The target is a Knr4/Smi1-like domain-containing protein from Acinetobacter, and the sequence used may be a single domain of it.

Target sequence: MDVINKIKSKLQKQNVSLNTPATWQEILAFEYKYQVKLSPILRTYFLEFNGIANRDMDDNYFTFLSLADFQLFESISSYYDKDKHLYPNCFVFSDYLVWCWGYVVQLDQLGLDGVVYHVGGSSKRKIADSFTAFLQQYLIDSNELL

Starting antibody Fv: VH: QVQLQQSGADLVRPGASVKLSCTASGFSLIGYRIHWVKQRPEQGLEWIGRILFSSGVTKYAPKFQDKATLTADTSSNTAYLQLSSLTSEDTAVYYCGRDVLIDSWGQGTTLTVSS VL: DIVMTQSQKLMSTSVGDRVSITCKASQIVHIMLAWYQQKPGQSPKPLIYLASNRHTGVPDRFTGSGSGTDFTLTINNVQSDDLADYFCLQDVLKYATFGAGTKLELK

Modelled complex:
């Protein structure tokens, strides 16, 4: 069963509203702008789920961002982490309890399922080997995401 | 102005069940989590579980999984804690608490389980 | 489960002293930690949220510090009104858990 469908079901049980799905045109525009290729799982995430509406949180205080809000971590002006340069080509897809910390996924030009990092401190910290692995841990409320 | 009002003290027999209430005044519980906390004398505070008021989604500490049932009634702006198969170990003060990191507490309900 | 350890069960102090109460998490909780004050017969009173932010009406002599696993509540210039039990709480992800508490009493 697709991990994206399981996440949608989990959020629907919480009465959490989702964003309007992204379009293929928006996906291609994003990839061109940043000179990257989204992995199949990230494309599915944006085309079918596209995050939680109105920047709301789920039952565990996670926010999931839309493609429109999916921004390069190095370029975020409201986040002043002096070690942002240690996270090249990493894009913010989630935060916990209104930016107590955040999660970024590393993109590349090949469309590999990228590494996920926990951000909100002075050091680089890998939290999952891939976006898929992050989502699987999220489904089971794993403490490994801390 | 914002208050969580809990039901009054209760005296019950072993083996019975009891349902404690927590009603908000001055605000709607929609959009909040309600926590329940047990306090026995000299045992400190024990987190029982929480409920997301709008959806009824619950989480329980493992110790209370088979003891406690949390429910919510949106029409009366009230959260409930039901305790089953009561024993002397259930004699305690029970608190409800609002939201992340419990930023507001009810006054507590004293439950006494005695034959 | 994340266990919260307050290693000091009882602390004796004098008015005017500086006191530090510690709380240690068995796993990382980042800043998802709160401190509460409780006097006999009363509900817990929120003091500190998100490790270091004072709740409205809490005197600035109360200071929360730490992140990750090691946390401290510091009371400067202790007053007689500060004599109470103090509890930490973590509220991250799956379960919330309390520390066992630290009683602050007068020498």

Residues are numbered sequentially along each chain. Antibody residues carry HC or LC for the heavy or light chain, and those without a prefix belong to the target. All structures were computer models, and every effect on binding was estimated from them, not measured.

The site had a polar side, including helical Q14 and loop residues N15, D56, D59, N60 and D141, and an aromatic, hydrophobic side, including Y61, F62, Y96, L97, W101 and L146. The heavy chain began mainly on the former and the light chain on the latter. Each variant was built on the template, the best design up to that point, and compared with it.

## Variant 1: HC 59 and LC 93

With HC K59E + LC L93N, computed binding went down sharply. No reliable pose emerged, so only the old contacts could be read. HC K59, in CDR-H2, had hydrogen-bonded to N60 and formed a salt bridge with D141, while LC L93, in CDR-L3, had packed against N60, F62 and L146. An acid facing D141 and an amide on a hydrophobic patch were both plausible liabilities. The template stayed.

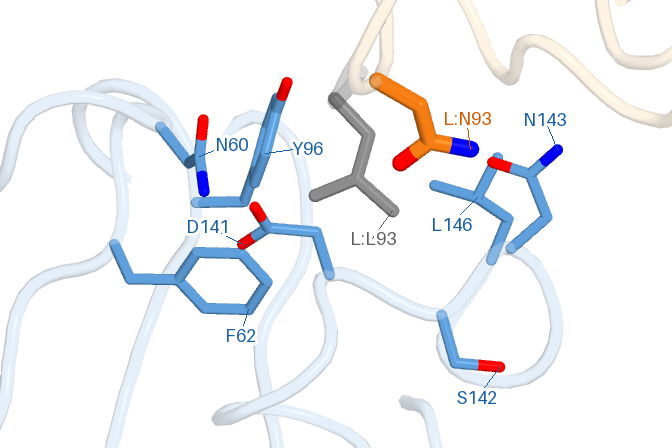
LC L93N, with the variant laid onto the earlier design's pose near N60, F62 and L146, showing the old side chain in gray, the new one in orange and target residues in blue. Throughout, dashed lines are the polar contacts of just the one model drawn; some don't hold up in repeat predictions, and the text doesn't count them.

## Variant 2: HC 55 and LC 94

HC S55A + LC K94R was predicted to bind better. In CDR-H2, the alanine kept the serine's packing on Q14 but not on N15. In CDR-L3, the arginine still lay against D141 and added hydrogen bonds to the backbone of I140 and D141, as suits a guanidinium group with several donors. LC L50 lost contact with C100. Neither swap could be credited alone, and both entered the template.

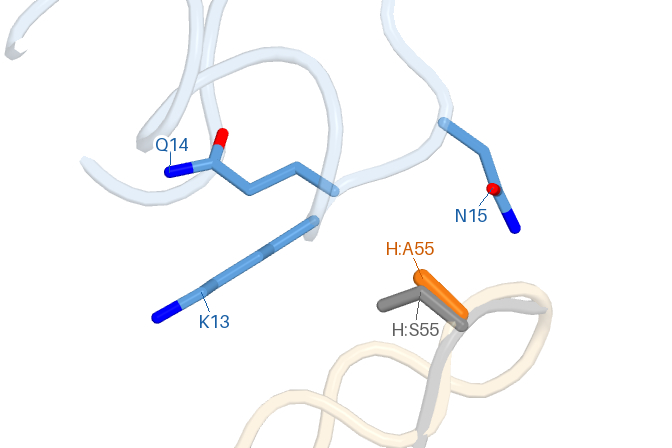
HC S55A beside K13, Q14 and N15.

## Variant 3: HC 54 and LC 94

HC S54H + LC R94L was expected to be a much weaker binder, and the complex could not be modelled with confidence. HC S54, in CDR-H2, had only grazed N15. Leucine could not replace the side-chain hydrogen bonds of LC R94, and the histidine ring may have fitted poorly, but the two effects could not be separated. Both swaps were dropped.

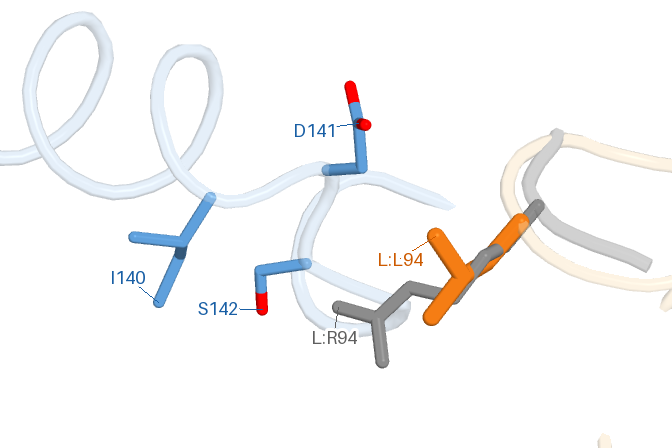
LC R94L beside I140, D141 and S142.

## Variant 4: LC 27 and LC 94

LC Q27L + LC R94K left computed binding about the same. In CDR-L1, leucine replaced a hydrogen bond to N143 with packing. The lysine stayed against D141 without the arginine's bonds to the backbone. Elsewhere, HC D99 gained a hydrogen bond to Y61 and LC V92 lost its packing on Y96. Either the lost bonds mattered little or the changes offset each other. The template was kept.

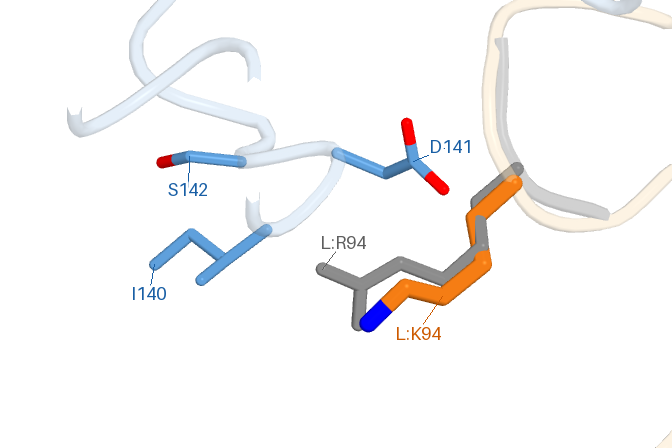
LC R94K beside I140, D141 and S142.

## Variant 5: HC 99

HC D99S underperformed in silico and was dropped. Aspartate and serine alike only brushed Y61 from CDR-H3, so the contacts did not explain the loss. The carboxylate may have helped shape the loop.

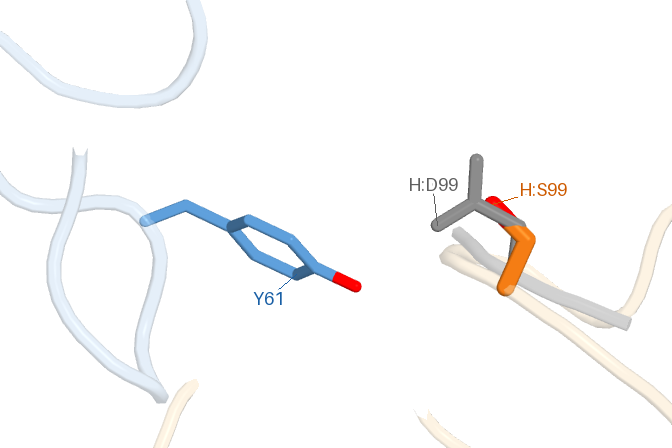
HC D99S beside Y61.

## Variant 6: HC 54

The modelled interaction got stronger with HC S54R. Where serine had scarcely reached N15, arginine formed a salt bridge with D56 and hydrogen-bonded to the backbone of Q14 and M57, while its own backbone bonded to N15. A long cationic side chain apparently suited this cluster of carbonyls and an acid. HC D99 also gained a hydrogen bond to Y61, and LC H30 one to the backbone of L146. The swap joined the template.

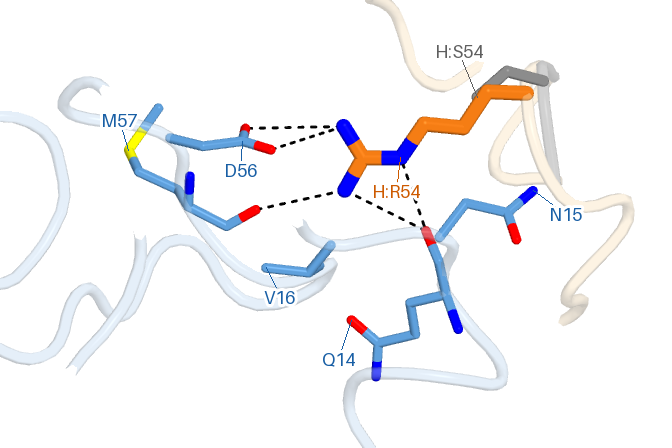
HC S54R among Q14, N15, D56 and M57.

## Variant 7: HC 50 and HC 99

HC R50Y + HC D99N was predicted to bind far worse, with no dependable pose. HC R50, in CDR-H2, had hydrogen-bonded to N60, and HC D99 to Y61. Each swap removed a charge facing this target loop, and tyrosine also brought a rigid ring. Either could have been responsible, and neither was kept.

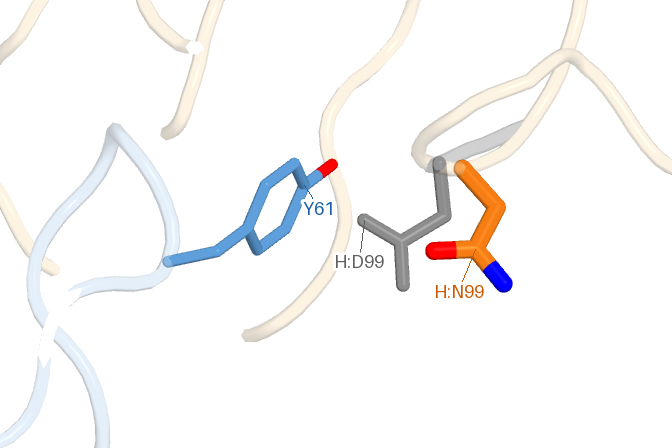
HC D99N near Y61, with the variant laid onto the earlier design's pose.

## Variant 8: LC 93

LC L93N on its own was expected to be a weaker binder. Leucine had packed on N60, F62 and L146, with a backbone hydrogen bond to Y96. Asparagine retained the L146 contact and hydrogen-bonded to N60, N143 and the backbone of D141 and S142. Those bonds probably did not repay the cost of burying an amide and uncovering F62. The loss was milder than in variant 1, hinting that HC K59E had contributed there, although the templates differed. Leucine stayed.

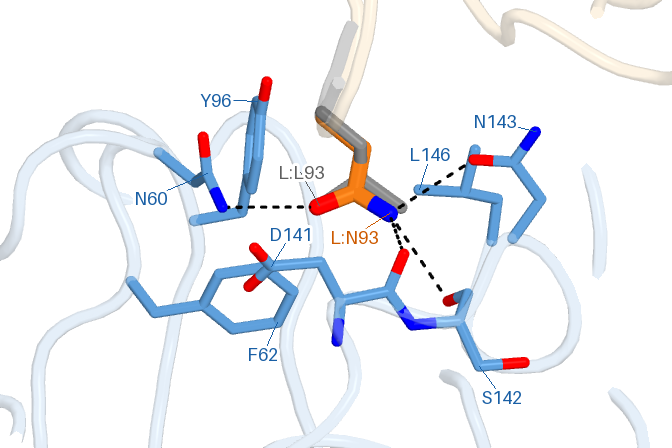
LC L93N among N60, F62, D141, N143 and L146.

## Variant 9: LC 91

Computed binding fell steeply with LC D91H, and no trustworthy pose was found. The aspartate, in CDR-L3, had made only glancing contact with Y96, too little to explain the result. A larger side chain may have crowded the interface or disturbed the loop. The swap was discarded.

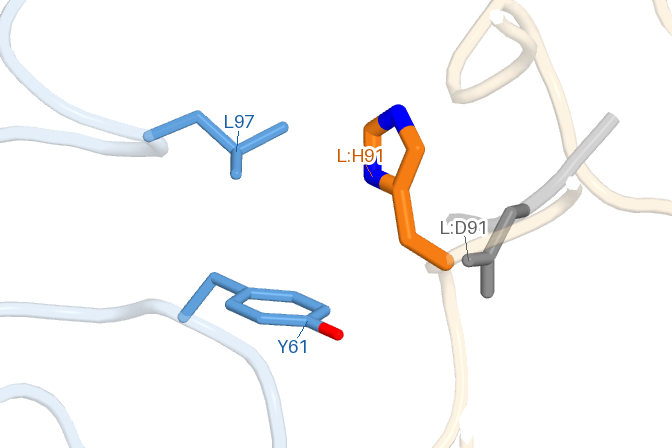
LC D91H near Y61 and L97.

## Variant 10: HC 50

HC R50Q underperformed by a wide margin in silico. The shorter, neutral glutamine lost the hydrogen bond to N60 and hardly touched D59. The salt bridges from HC R54 to D56 and HC K59 to D141 also disappeared, as did the bond from HC D99 to Y61. New contacts from HC K59 to N60, and from LC M32 and LC D91 to Y61, did not compensate. HC R50 seemed to hold the wider polar network in register, and it was retained.

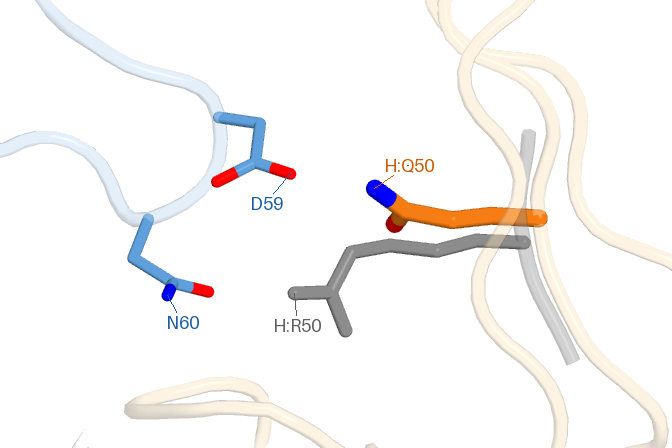
HC R50Q beside D59 and N60.

## Variant 11: HC 59

HC K59R was predicted to bind better. Lysine had paired with D141, whereas arginine bridged both D141 and D59, despite approaching the like charge of K10. HC R50 gained a salt bridge and a hydrogen bond with D59, the latter to its backbone. LC M32 picked up Y61, while LC V92 lost its packing on Y96. The gain may have come from this broader settling as much as from the new side chain. The swap was carried forward.

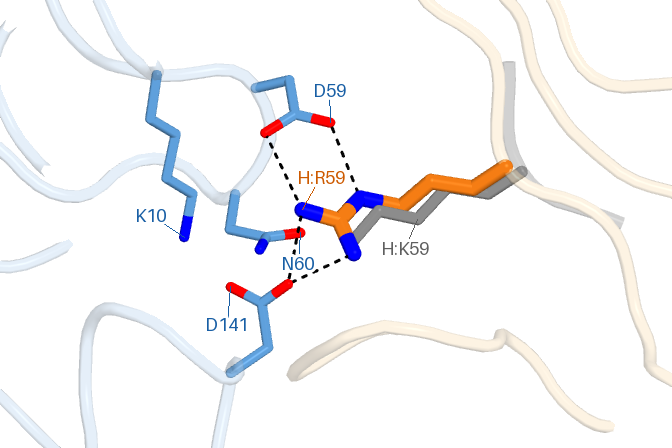
HC K59R among K10, D59, N60 and D141.

## Variant 12: HC 54

The reversion HC R54S made the modelled interaction much weaker. Serine once more only skimmed N15, giving up the salt bridge to D56 and the hydrogen bonds to Q14, N15 and M57. HC D99 also let go of Y61. Together with variant 6, this marked HC R54 as a likely anchor, and it stayed.

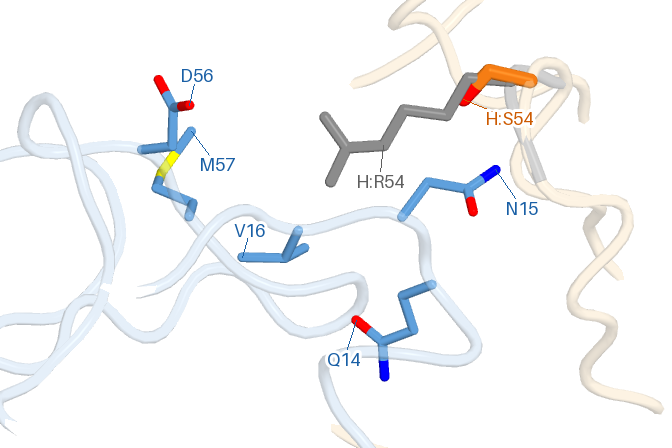
HC R54S among Q14, N15, D56 and M57.

## Variant 13: HC 55 and LC 91

Computed binding went down with HC A55S + LC D91E. Alanine had by now been touching both Q14 and N15, and serine kept only Q14. The longer glutamate reached Y61 to pack and hydrogen-bond, but HC R33 lost its own bond to Y61 and HC R50 its salt bridge to D59. The new contact may have displaced better ones, though neither swap was isolated. The template stood.

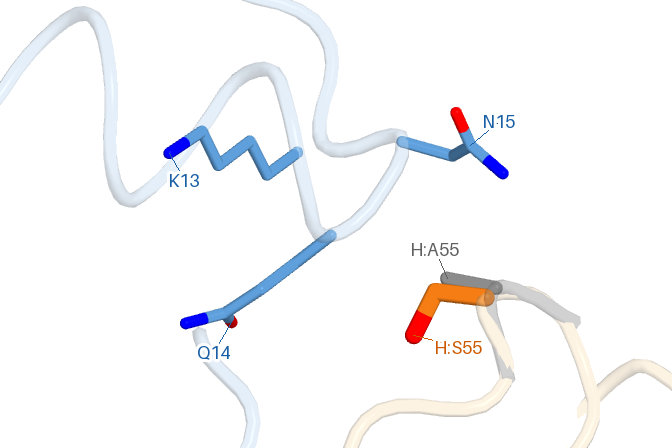
HC A55S beside K13, Q14 and N15.

## Variant 14: HC 59

HC R59T performed about as well as the template in silico. Threonine made only faint contact with D59, losing the salt bridges to D59 and D141 but also escaping K10. Relief of that repulsion, along with new packing of HC L52 on D59, may have balanced the loss. The salt bridges at this position therefore looked dispensable, although arginine remained in the template.

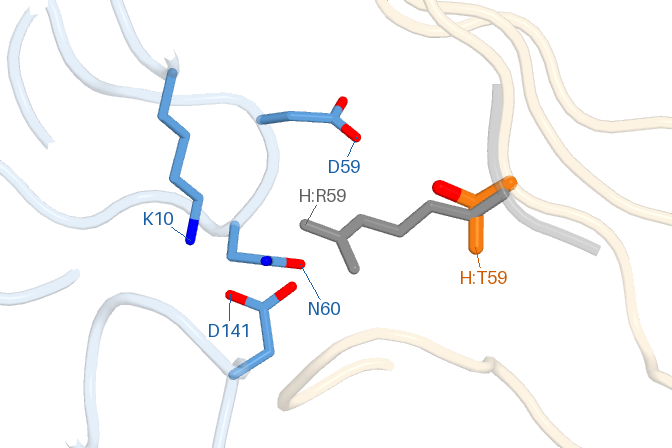
HC R59T among K10, D59, N60 and D141.

## Variant 15: LC 94

LC R94Y was expected to be a weaker binder. In this template the arginine simply rested against D141. Tyrosine kept that contact, added N60 and hydrogen-bonded to the backbone of S142. However, LC Q27 lost its bond to N143, and LC V92 and LC L93 shifted their contacts around Y96 and N60. A flexible cation probably suited the neighbourhood of D141 better than a ring, so arginine was kept.

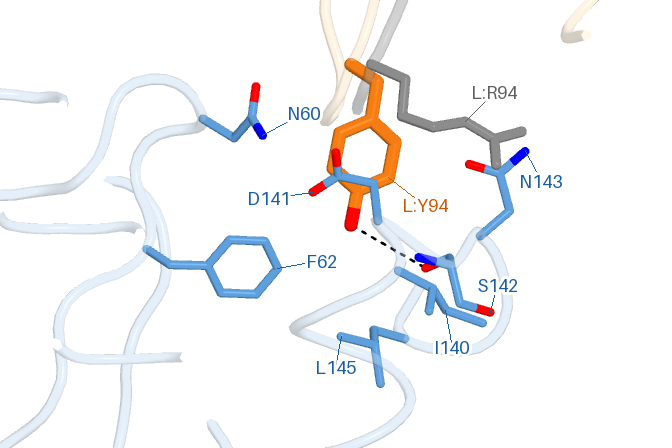
LC R94Y near N60, D141, S142 and N143.

## Variant 16: LC 30

The modelled interaction got weaker with LC H30S. From CDR-L1, histidine had packed against W101, H118 and L146 and hydrogen-bonded to H118. Serine touched only W101, presumably too small to fill a recess that suited a polar ring. The swap was not adopted.

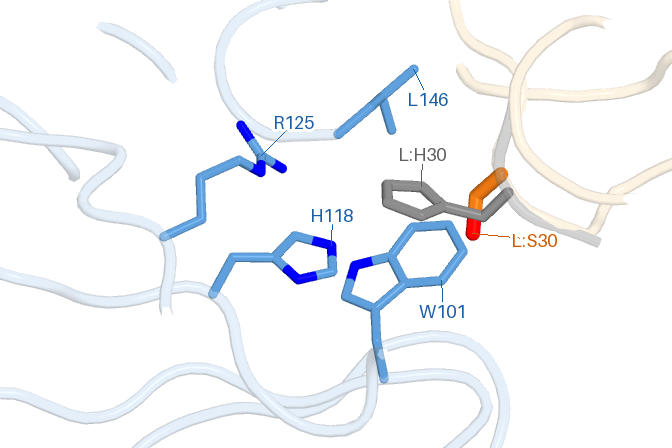
LC H30S among W101, H118 and L146.

## Variant 17: HC 50

HC R50H was predicted to bind much worse, and its pose was uncertain. Arginine had formed a salt bridge with D59 and hydrogen-bonded to N60 and the D59 backbone. Histidine, shorter and mostly neutral, was unlikely to do all that, in keeping with the tyrosine and glutamine variants. The template was unchanged.

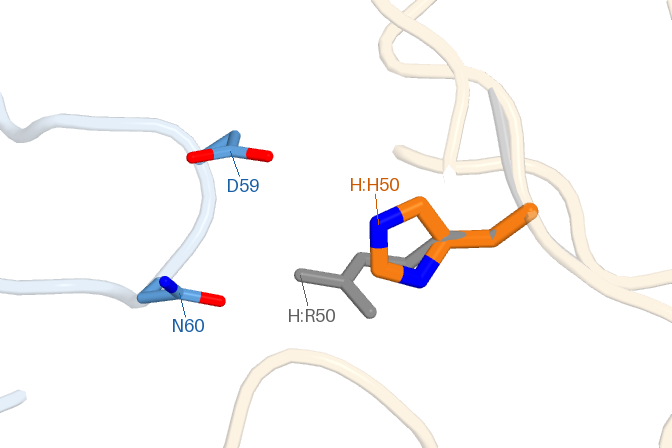
HC R50H near D59 and N60, with the variant laid onto the earlier design's pose.

## The resulting design

The best design came from variant 11 and carried HC S54R + HC S55A + HC K59R + LC K94R. It was predicted to bind far better than the starting antibody, with a confidently modelled interface.

Final sequence: VH: QVQLQQSGADLVRPGASVKLSCTASGFSLIGYRIHWVKQRPEQGLEWIGRILFRAGVTRYAPKFQDKATLTADTSSNTAYLQLSSLTSEDTAVYYCGRDVLIDSWGQGTTLTVSS VL: DIVMTQSQKLMSTSVGDRVSITCKASQIVHIMLAWYQQKPGQSPKPLIYLASNRHTGVPDRFTGSGSGTDFTLTINNVQSDDLADYFCLQDVLRYATFGAGTKLELK

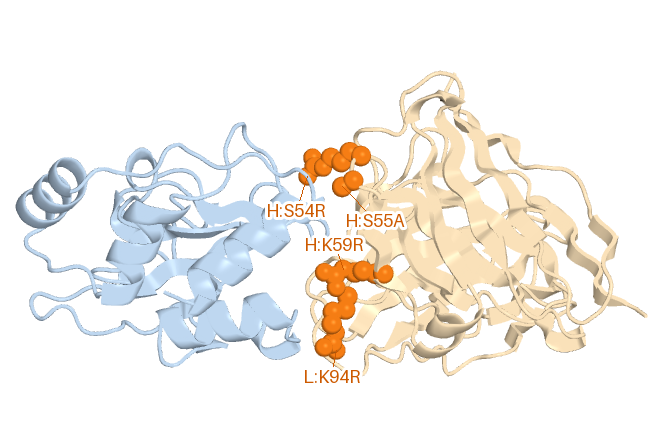
The whole final complex, with the target in pale blue, the binder in pale orange and side chains that differ from the start as orange spheres.

## What the target wants

On the polar side, the predictions favored long, positive side chains that could reach both acids and backbone carbonyls. The clearest cases were HC R50 at D59 and N60, and HC R54 at D56, Q14 and M57. HC 59 was more permissive: arginine outperformed lysine in silico, but threonine did about as well. Near D141, the models leaned toward a flexible cation at LC 94. Alanine at HC 55 was favored only as part of a pair.

On the hydrophobic side, the predictions favored leucine at LC 93 against F62 and L146, and histidine at LC 30 against W101 and H118. HC R33, HC V100, LC M32 and LC V92 covered Y61, Y96 and W101 between them but were never varied.

The models argued against shortening or neutralizing HC R50 or HC R54, making LC 93 polar, shrinking LC H30, or replacing the aspartates at HC 99 and LC 91, however modest their contacts looked. Extra hydrogen bonds were not enough to raise predicted binding when they came at the expense of hydrophobic packing or neighbouring contacts.